Shaping an antibody interface for PaaI

This site on the bacterial aromatic compound degradation protein PaaI poses a mixed chemical problem. Its helices present largely nonpolar side chains, while a neighbouring glycine-rich loop offers exposed, polar backbone. The binder, an antibody Fv, has to fit both at once. All structures here come from a model, and every effect on binding is computed from them rather than measured.

Target sequence: MTDTAATEMIHGLVPLSVTLGITADAAGPDEVVLSLDWAESLTTGGGVLHGGIVMALADTSGAVCAFLNLPEGAGGTTTIESKTNFFAATRSGTVKAHSRPLHVGRRVIVVETEIRGDNGKLAAKTIQSQAVL

Starting design: VH: EVQLVQSGAEVKKPGESLKISCKGSGYKFNAARIGWVRQMPGKGLEWMGLIFIFKSKTEYSPSFQGQVTISADKSITTAYLQWSSLKASDTAMYYCARAVGFWNFVLDSWGQGTLVTVSS VL: DIVMTQTPLSSPVTLGQPASISCRSSQSLEDLNGGSALSWLQQRPGQPPRLLIYEASNRFSGVPDRFSGSGAGTDFTLKISRVEAEDVGVYYCMQDRVVPLTFGGGTKVEIK

Predicted complex (target, then binder):
């Protein structure tokens, strides 16, 4: 179910999320859940959701998760690294990114994001590290 | 297109309460951090604090902690600055300003200001 | 708190001539992205502040190219290449490296 307030926040922070049609189902310090619909314009030449689009969804979800975990007095976050492993192709339907913090420190926040399709199967997993600014 | 429109000037007496407003338009309100800045007559700028709208989380300058309350109403895209008991030393111009983004706290849009005069 | 010190306090200039405003911070404003957390604001008489320069050297949208910022670390400069009548006002530097955000004391630019 779409969370209108969270979707507005993400669209304001990440203009690319508007372009890609990303919506939020939930956004809080313990969990961020974003959705992206398969569309022909977002595929590789074989009808598979482009791996770069999956990475963009995961990066957005993880960055927002880190931002919501900023310690007091911090100005913001920036990505140090992000790595995605791909396990299954998406040829239709909706993928959801589920992000949760693995480590919340004064200087670094590490976020895990799982990408799952409509069948609940793990399609990709991302680990990213965010610097606290 | 981005606009922050503040409530009008106020003339108050010491001990009275006051709540002034800052209404935003032209941007995603929930994505913003809204700051409040005081300018005493003939003086420079002082940062008072902020609210991150989505989380309703406030941070205050140590100089203003406990002196004012910062809040927001997301449904009408409005941030507030509030005093429970005004002092004559609160006489000043008050600005709201916004920042949007992950990386910094750049105040890229400012309200027109609200003049608060506190005198007996 | 990071202390921001501006010089000069007042800068009377002849119309069409350059102006230069200095800002020093008590601590480095360098951020992890390799930029500097320093903004320049303009406050014309009777008006709210407006953003001119962010990250030390980036002109904000709609700001004329006669305004330029430079500097790094603790030393920053705002230059107006050719002062126009509309440039009269008070200029502030501001840091956003750490909370609380802090401002310089201001520099008044006026036509002599």
């Amino acid at each position: 179910m779409t969370d209108t307030a969270a979707t507005e926040m993400i669209h304001g922070l990440v203009p690319l999320s508007v372009t890609l049609g990303i919506t939020a189902d939930a956004a809080g310090p313990d969990e961020v859940v974003l959705s992206l619909d398969w569309a022909e314009s977002l595929t590789t030449g074989g009808g598979v959701l482009h791996g770069g689009i999956v990475m963009a969804l995961a990066d957005t979800s993880g960055a927002v998760c880190a931002f919501l975990n900023l310690p007091e007095g911090a100005g913001g976050t920036t990505t140090i690294e992000s790595k995605t492993n791909f396990f299954a192709a998406t040829r239709s339907g909706t993928v959801k990114a589920h992000s949760r913090p693995l480590h919340v420190g004064r200087r670094v926040i590490v976020v895990e994001t799982e990408i799952r399709g409509d069948n609940g199967k793990l399609a990709a997993k991302t680990i990213q590290s965010q610097a606290v600014l | 297109e981005v606009q922050l429109v503040q409530s009008g000037a106020e003339v108050k007496k010491p001990g009275e309460s006051l709540k002034i407003s800052c209404k935003g338009s032209g941007y995603k309100f929930n994505a913003a951090r809204i700051g409040w800045v005081r300018q005493m007559p003939g003086k420079g700028l002082e940062w008072m604090g902020l609210i991150f709208i989505f989380k309703s989380k406030t941070e205050y300058s140590p100089s203003f902690q406990g002196q004012v309350t910062i809040s927001a109403d997301k449904s009408i895209t409005t941030a507030y600055l509030q005093w429970s008991s005004l002092k004559a030393s609160d006489t000043a111009m008050y600005y709201c300003a916004r920042a949007v983004g992950f990386w910094n706290f750049v105040l890229d849009s400012w309200g027109q200001g609200t003049l608060v005069t506190v005198s007996s | 708190d990071i202390v921001m010190t501006q010089t000069p306090l007042s800068s009377p200039v002849t119309l069409g001539q350059p102006a230069s405003i200095s800002c020093r911070s008590s601590q480095s404003l360098e951020d992890l992205n390799g930029g500097s957390a320093l903004s320049w604001l303009q406050q014309r008489p009777g008006q709210p502040p407006r953003l001119l320069i962010y990250e030390a050297s980036n002109r904000f949208s709609g700001v004329p190219d006669r305004f330029s910022g430079s500097g790094a670390g603790t030393d920053f400069t705002l230059k107006i290449s050719r002062v126009e009548a509309e440039d009269v006002g008070v200029y502030y530097c501001m840091q956003d490296r750490v909370v609380p955000l802090t401002f310089g004391g201001g520099t008044k630019v006026e036509i002599k």

Binder residues carry H: for the heavy chain or L: for the light chain, and target residues have no prefix. Numbering runs sequentially along each chain and follows no antibody scheme. Each step starts from the best design so far.

1. Q: H:K55 in CDR-H2 touches L68 and hydrogen-bonds to its backbone. H:F102 in CDR-H3 sits among L13, V14, A63, V64 and F67, with a backbone hydrogen bond to T77. What do H:K55F and H:F102Y do together?

A: They are predicted to weaken binding greatly and are dropped. No reliable bound structure emerges. The tyrosine hydroxyl may suit the nonpolar pocket poorly, but either change could be responsible.

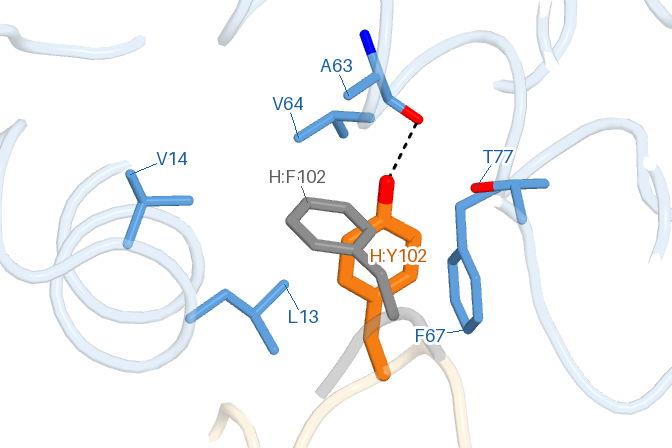
H:F102Y is shown with the old side chain gray, the new one orange, and target residues L13, V14, A63, V64, F67 and T77 blue. Throughout, dashed lines are the polar contacts of just the one model drawn; only those that persist from model to model count as bonds in the text.

2. Q: What happens when H:F102R alone replaces the ring lying among L13, V14, A63, V64 and F67?

A: Predicted binding weakens sharply, so phenylalanine stays. The antibody cannot be placed with confidence, probably because burying a charge among nonpolar residues is costly.

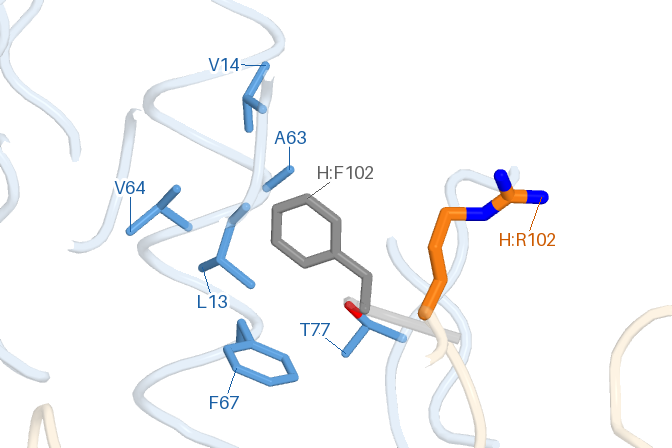
H:F102R is overlaid on the earlier design's pose, among L13, V14, A63, V64 and F67.

3. Q: H:F52 in CDR-H2 rests against F67 and L68. How does H:F52Y fare?

A: The added hydroxyl is predicted to weaken binding severely and is rejected. There is no dependable structure to inspect, but the hydroxyl may lack room or a hydrogen-bond partner.

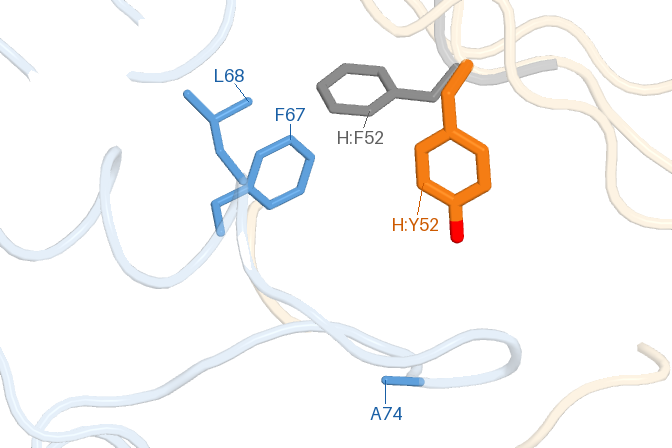
H:F52Y appears beside F67, L68 and A74.

4. Q: H:N30 in CDR-H1 touches M9 and hydrogen-bonds to E8 and the backbone of A5. What follows from H:N30L?

A: It is predicted to strengthen binding and is kept. Leucine lies along A5, E8 and M9, its backbone hydrogen-bonds to E8, and H:F105 now meets A74. Covering this helix face seems to outweigh asparagine's polar contacts.

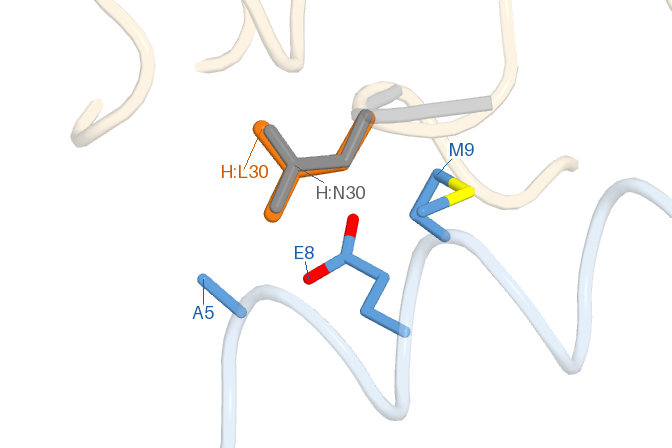
H:N30L is drawn with A5, E8 and M9.

5. Q: H:F102 occupies the pocket around L13 and F67, while H:W103 only grazes G75, G76, T77 and L133. What about H:F102M with H:W103L?

A: Predicted binding strengthens, and both carry forward. Methionine retains L13, A63, V64, F67 and the backbone bond to T77, though not V14, and leucine contacts T78. These flexible or smaller side chains may settle more easily, but their contributions cannot be separated.

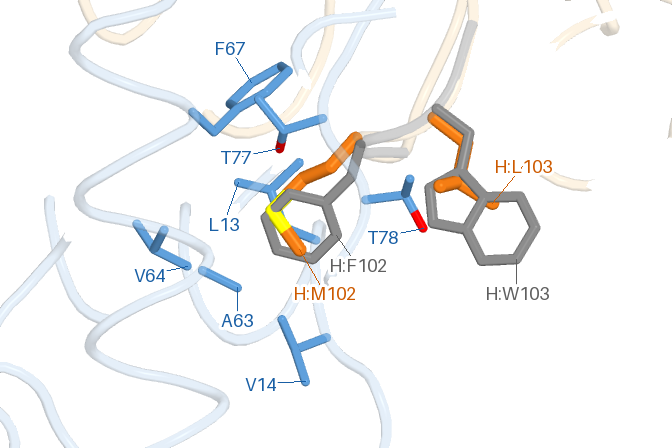
H:F102M and H:W103L are shown with L13, V14, A63, V64, F67, T77 and T78.

6. Q: H:A31 in CDR-H1 sits against M9, G12 and L13, and L:V99 in CDR-L3 against G73. What comes of H:A31W plus L:V99Y?

A: The pair is predicted to weaken binding greatly and is discarded. No trustworthy complex results. Tryptophan probably crowds the helix, although the tyrosine may share the blame.

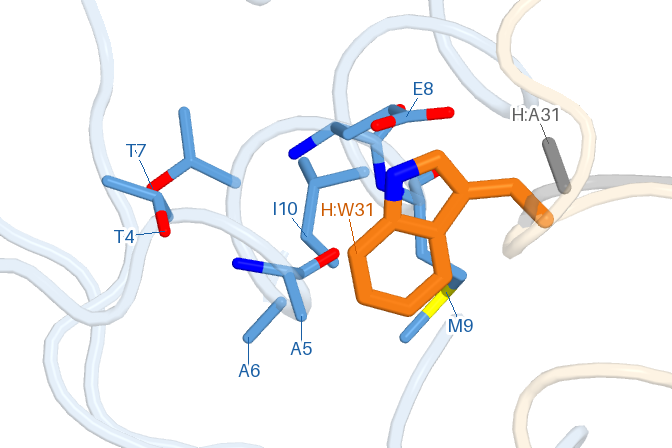
H:A31W is laid onto the earlier design's pose, beside target residues T4 through I10.

7. Q: H:F54 in CDR-H2 contacts A5, A6, M9 and A27, while L:G34 in CDR-L1 has no consistent target partner. How do H:F54Y and L:G34L perform?

A: Together they are predicted to strengthen binding, and both stay. Tyrosine preserves the ring's contacts and adds a hydrogen bond to the A27 backbone, while leucine brushes L133. The new bond is a plausible cause, though neither change is tested alone.

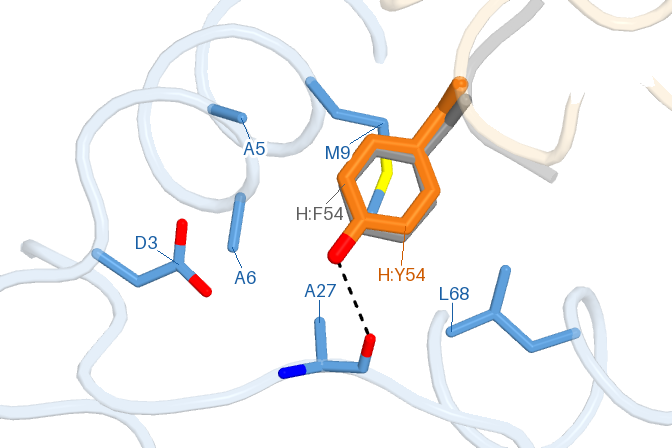
H:F54Y appears with D3, A5, A6, M9, A27 and L68.

8. Q: L:R97 in CDR-L3 makes glancing contact with L133. What does L:R97K do?

A: Predicted binding is about the same, so arginine remains. Lysine also just reaches L133, and a salt bridge between H:K57 and E72 disappears. Either positive side chain seems acceptable here.

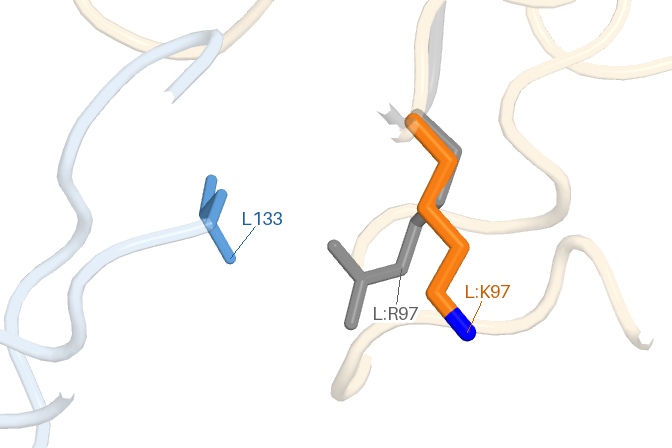
L:R97K is shown next to L133.

9. Q: H:V100 in CDR-H3 only skims G12. What is the effect of H:V100N?

A: Modelled binding hardly moves, and the change is not kept. Asparagine skims G12 too. Elsewhere H:Y54 gains L68 and H:F105 gains A74, while H:L103 loses T78. Position H:100 probably touches too little to matter much.

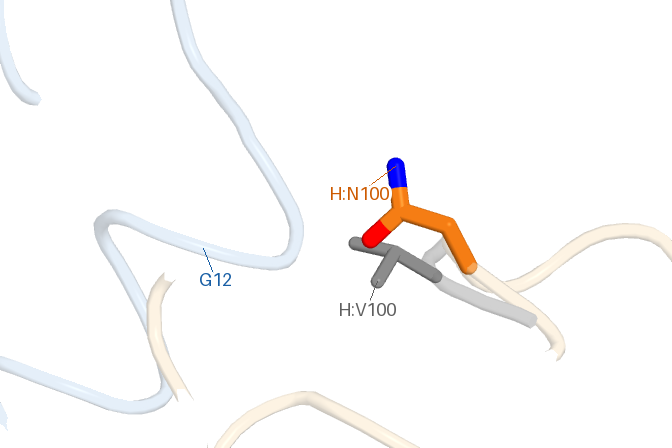
H:V100N is drawn near G12.

10. Q: H:Y54 contacts A5, A6 and M9 and hydrogen-bonds to A27, while L:R97 grazes L133. What results from H:Y54R with L:R97T?

A: Binding is predicted to weaken drastically, and neither change survives. The bound arrangement is uncertain. Trading a ring for a charge on a nonpolar patch is the likelier cause, but threonine cannot be cleared.

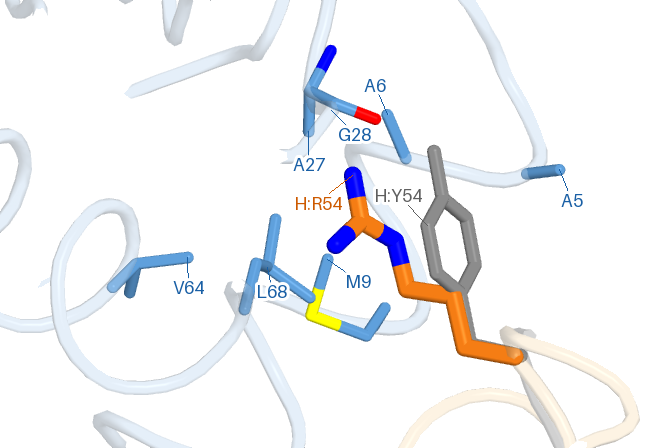
H:Y54R is superimposed on the earlier design's pose, with A5, A6, M9, A27, G28, V64 and L68.

11. Q: H:F29 in CDR-H1 hydrogen-bonds to E8 through its backbone. How does H:F29V compare?

A: It is predicted to weaken binding and is set aside. The bond persists and H:F52 gains contact with M9, so the contacts do not explain the loss. The ring may support the loop from within.

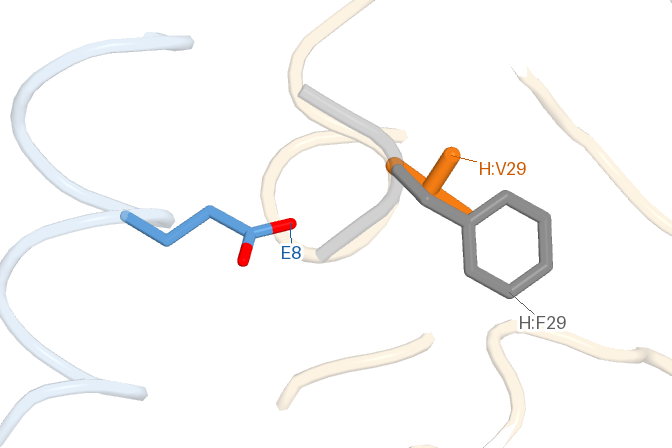
H:F29V appears with E8.

12. Q: What happens when H:V100Q replaces the valine that skims G12?

A: Predicted binding is essentially unchanged, and valine stays. Glutamine finds no lasting target contact, and the salt bridge from H:K57 to E72 is lost. This again suggests a peripheral position.

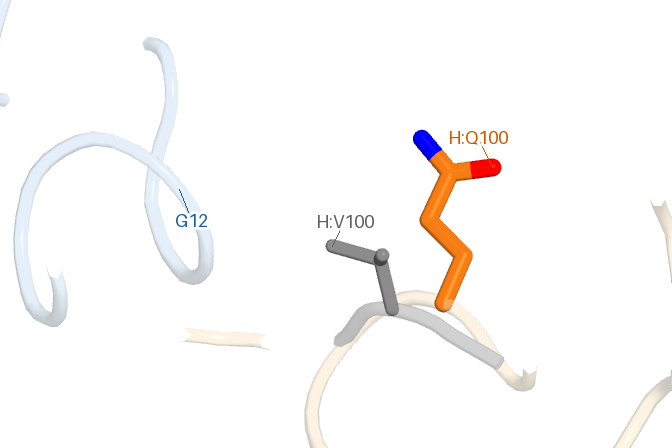
H:V100Q is shown near G12.

13. Q: H:K55 still touches L68 and hydrogen-bonds to its backbone. What does H:K55L bring?

A: This step is predicted to strengthen binding and is adopted. Leucine spans P29 and L68, and H:K57 trades its E72 salt bridge for a hydrogen bond to the L70 backbone. Added nonpolar contact probably more than repays the lysine's lost bond.

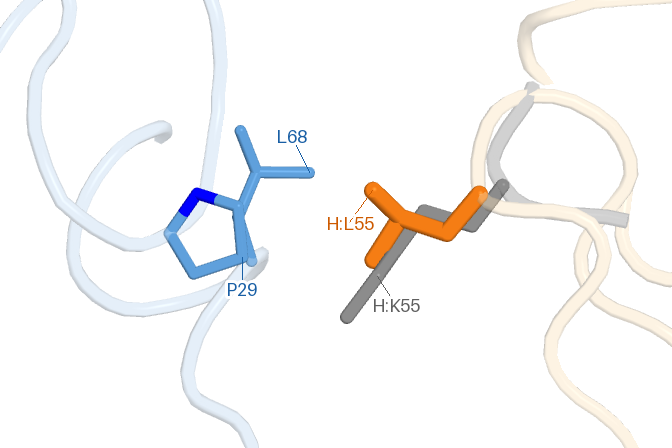
H:K55L is drawn with P29 and L68.

14. Q: H:V100 lightly touches G12, while L:V99 lies against G73 and shares a backbone hydrogen bond with it. What about H:V100P with L:V99L?

A: Predicted binding stays about level, so neither is retained. Proline has no steady contact, and leucine touches G73 without the bond. H:N104 gains a backbone bond to G75 and H:F105 meets A74, but H:L103 loses T78 and H:E59 nears the like charge of E72. Gains and losses may cancel.

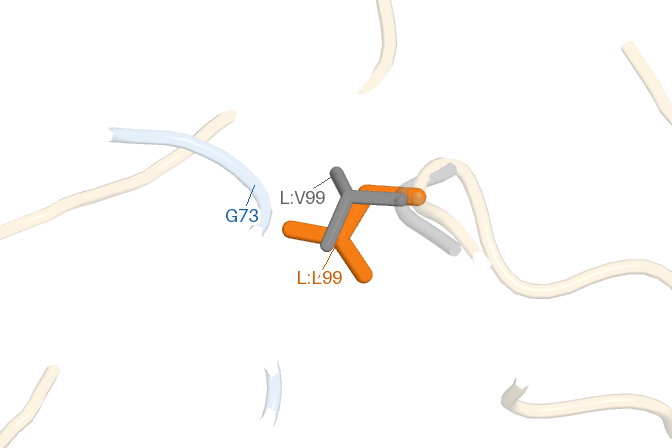
L:V99L appears beside G73.

15. Q: H:L55 lies against P29 and L68. How does H:L55H fare?

A: Histidine is predicted to weaken binding, so leucine remains. The ring keeps P29 but loses L68, suggesting that this flatter, more polar side chain fits the patch less well.

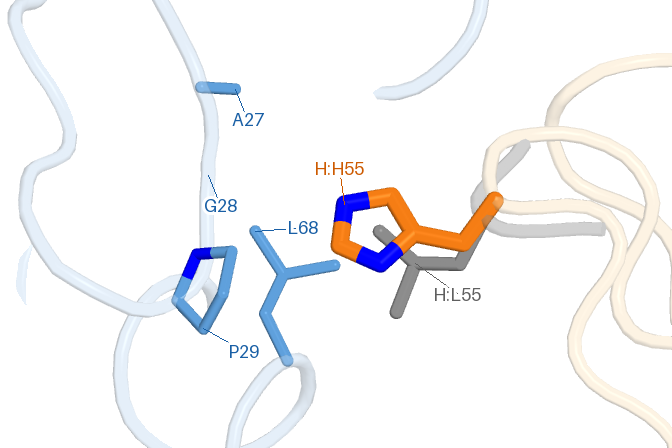
H:L55H is shown with A27, G28, P29 and L68.

16. Q: L:D31 in CDR-L1 only just reaches L133. What follows from L:D31L?

A: Binding is predicted to strengthen, and the change is kept. Leucine settles against L133. H:L103 exchanges T78 for L133 and gains a backbone bond to G76, H:F105 meets A74, and H:K57 loses its bond to L70. A nonpolar neighbour probably suits L133 better than a carboxylate does.

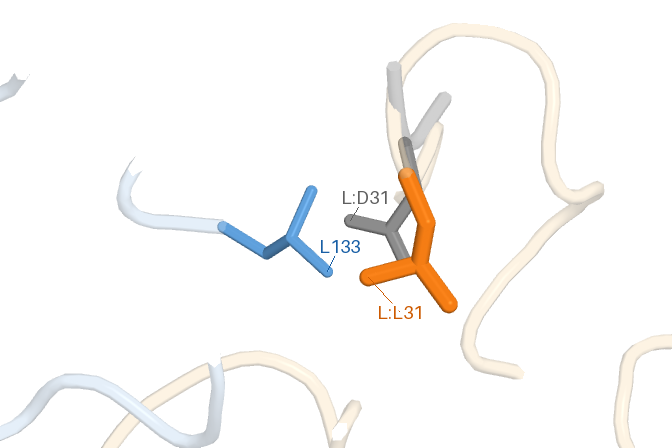
L:D31L is drawn next to L133.

The best design overall comes from step 16 and carries H:N30L, H:F54Y, H:K55L, H:F102M, H:W103L, L:D31L and L:G34L. It is predicted to bind far more strongly than the start, and its interface is modelled with confidence.

Final design: VH: EVQLVQSGAEVKKPGESLKISCKGSGYKFLAARIGWVRQMPGKGLEWMGLIFIYLSKTEYSPSFQGQVTISADKSITTAYLQWSSLKASDTAMYYCARAVGMLNFVLDSWGQGTLVTVSS VL: DIVMTQTPLSSPVTLGQPASISCRSSQSLELLNLGSALSWLQQRPGQPPRLLIYEASNRFSGVPDRFSGSGAGTDFTLKISRVEAEDVGVYYCMQDRVVPLTFGGGTKVEIK

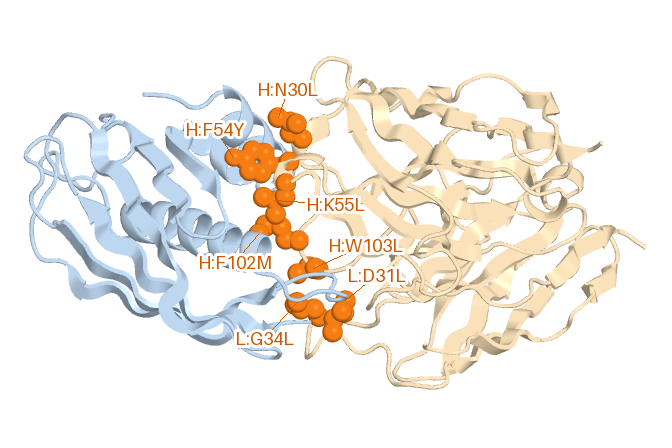
The whole final complex shows the target in pale blue, the binder in pale orange, and side chains that differ from the start as orange spheres.

For this target, the predictions favor nonpolar contact supported by hydrogen bonds to the target's backbone. At the centre they favor methionine or phenylalanine at H:102, phenylalanine at H:52, a ring such as tyrosine at H:54, and probably a small residue at H:31. Around these, leucine is favored at H:30 along the helix, at H:55 beside L68, and at L:31 against L133. Leucines at H:103 and L:34 also fit, though each is tested only in a pair. In the final model, H:R33, H:E59, H:M102, H:L103 and L:V99 hydrogen-bond to the backbone from G73 to T77, while H:100 appears tolerant of varied side chains.

The predictions argue against arginine at H:102, tyrosine at H:52, histidine in place of leucine at H:55, and shrinking H:F29 to valine. With less certainty, because the evidence comes from paired changes, they also discourage tyrosine at H:102, bulk at H:31 and a positive charge at H:54.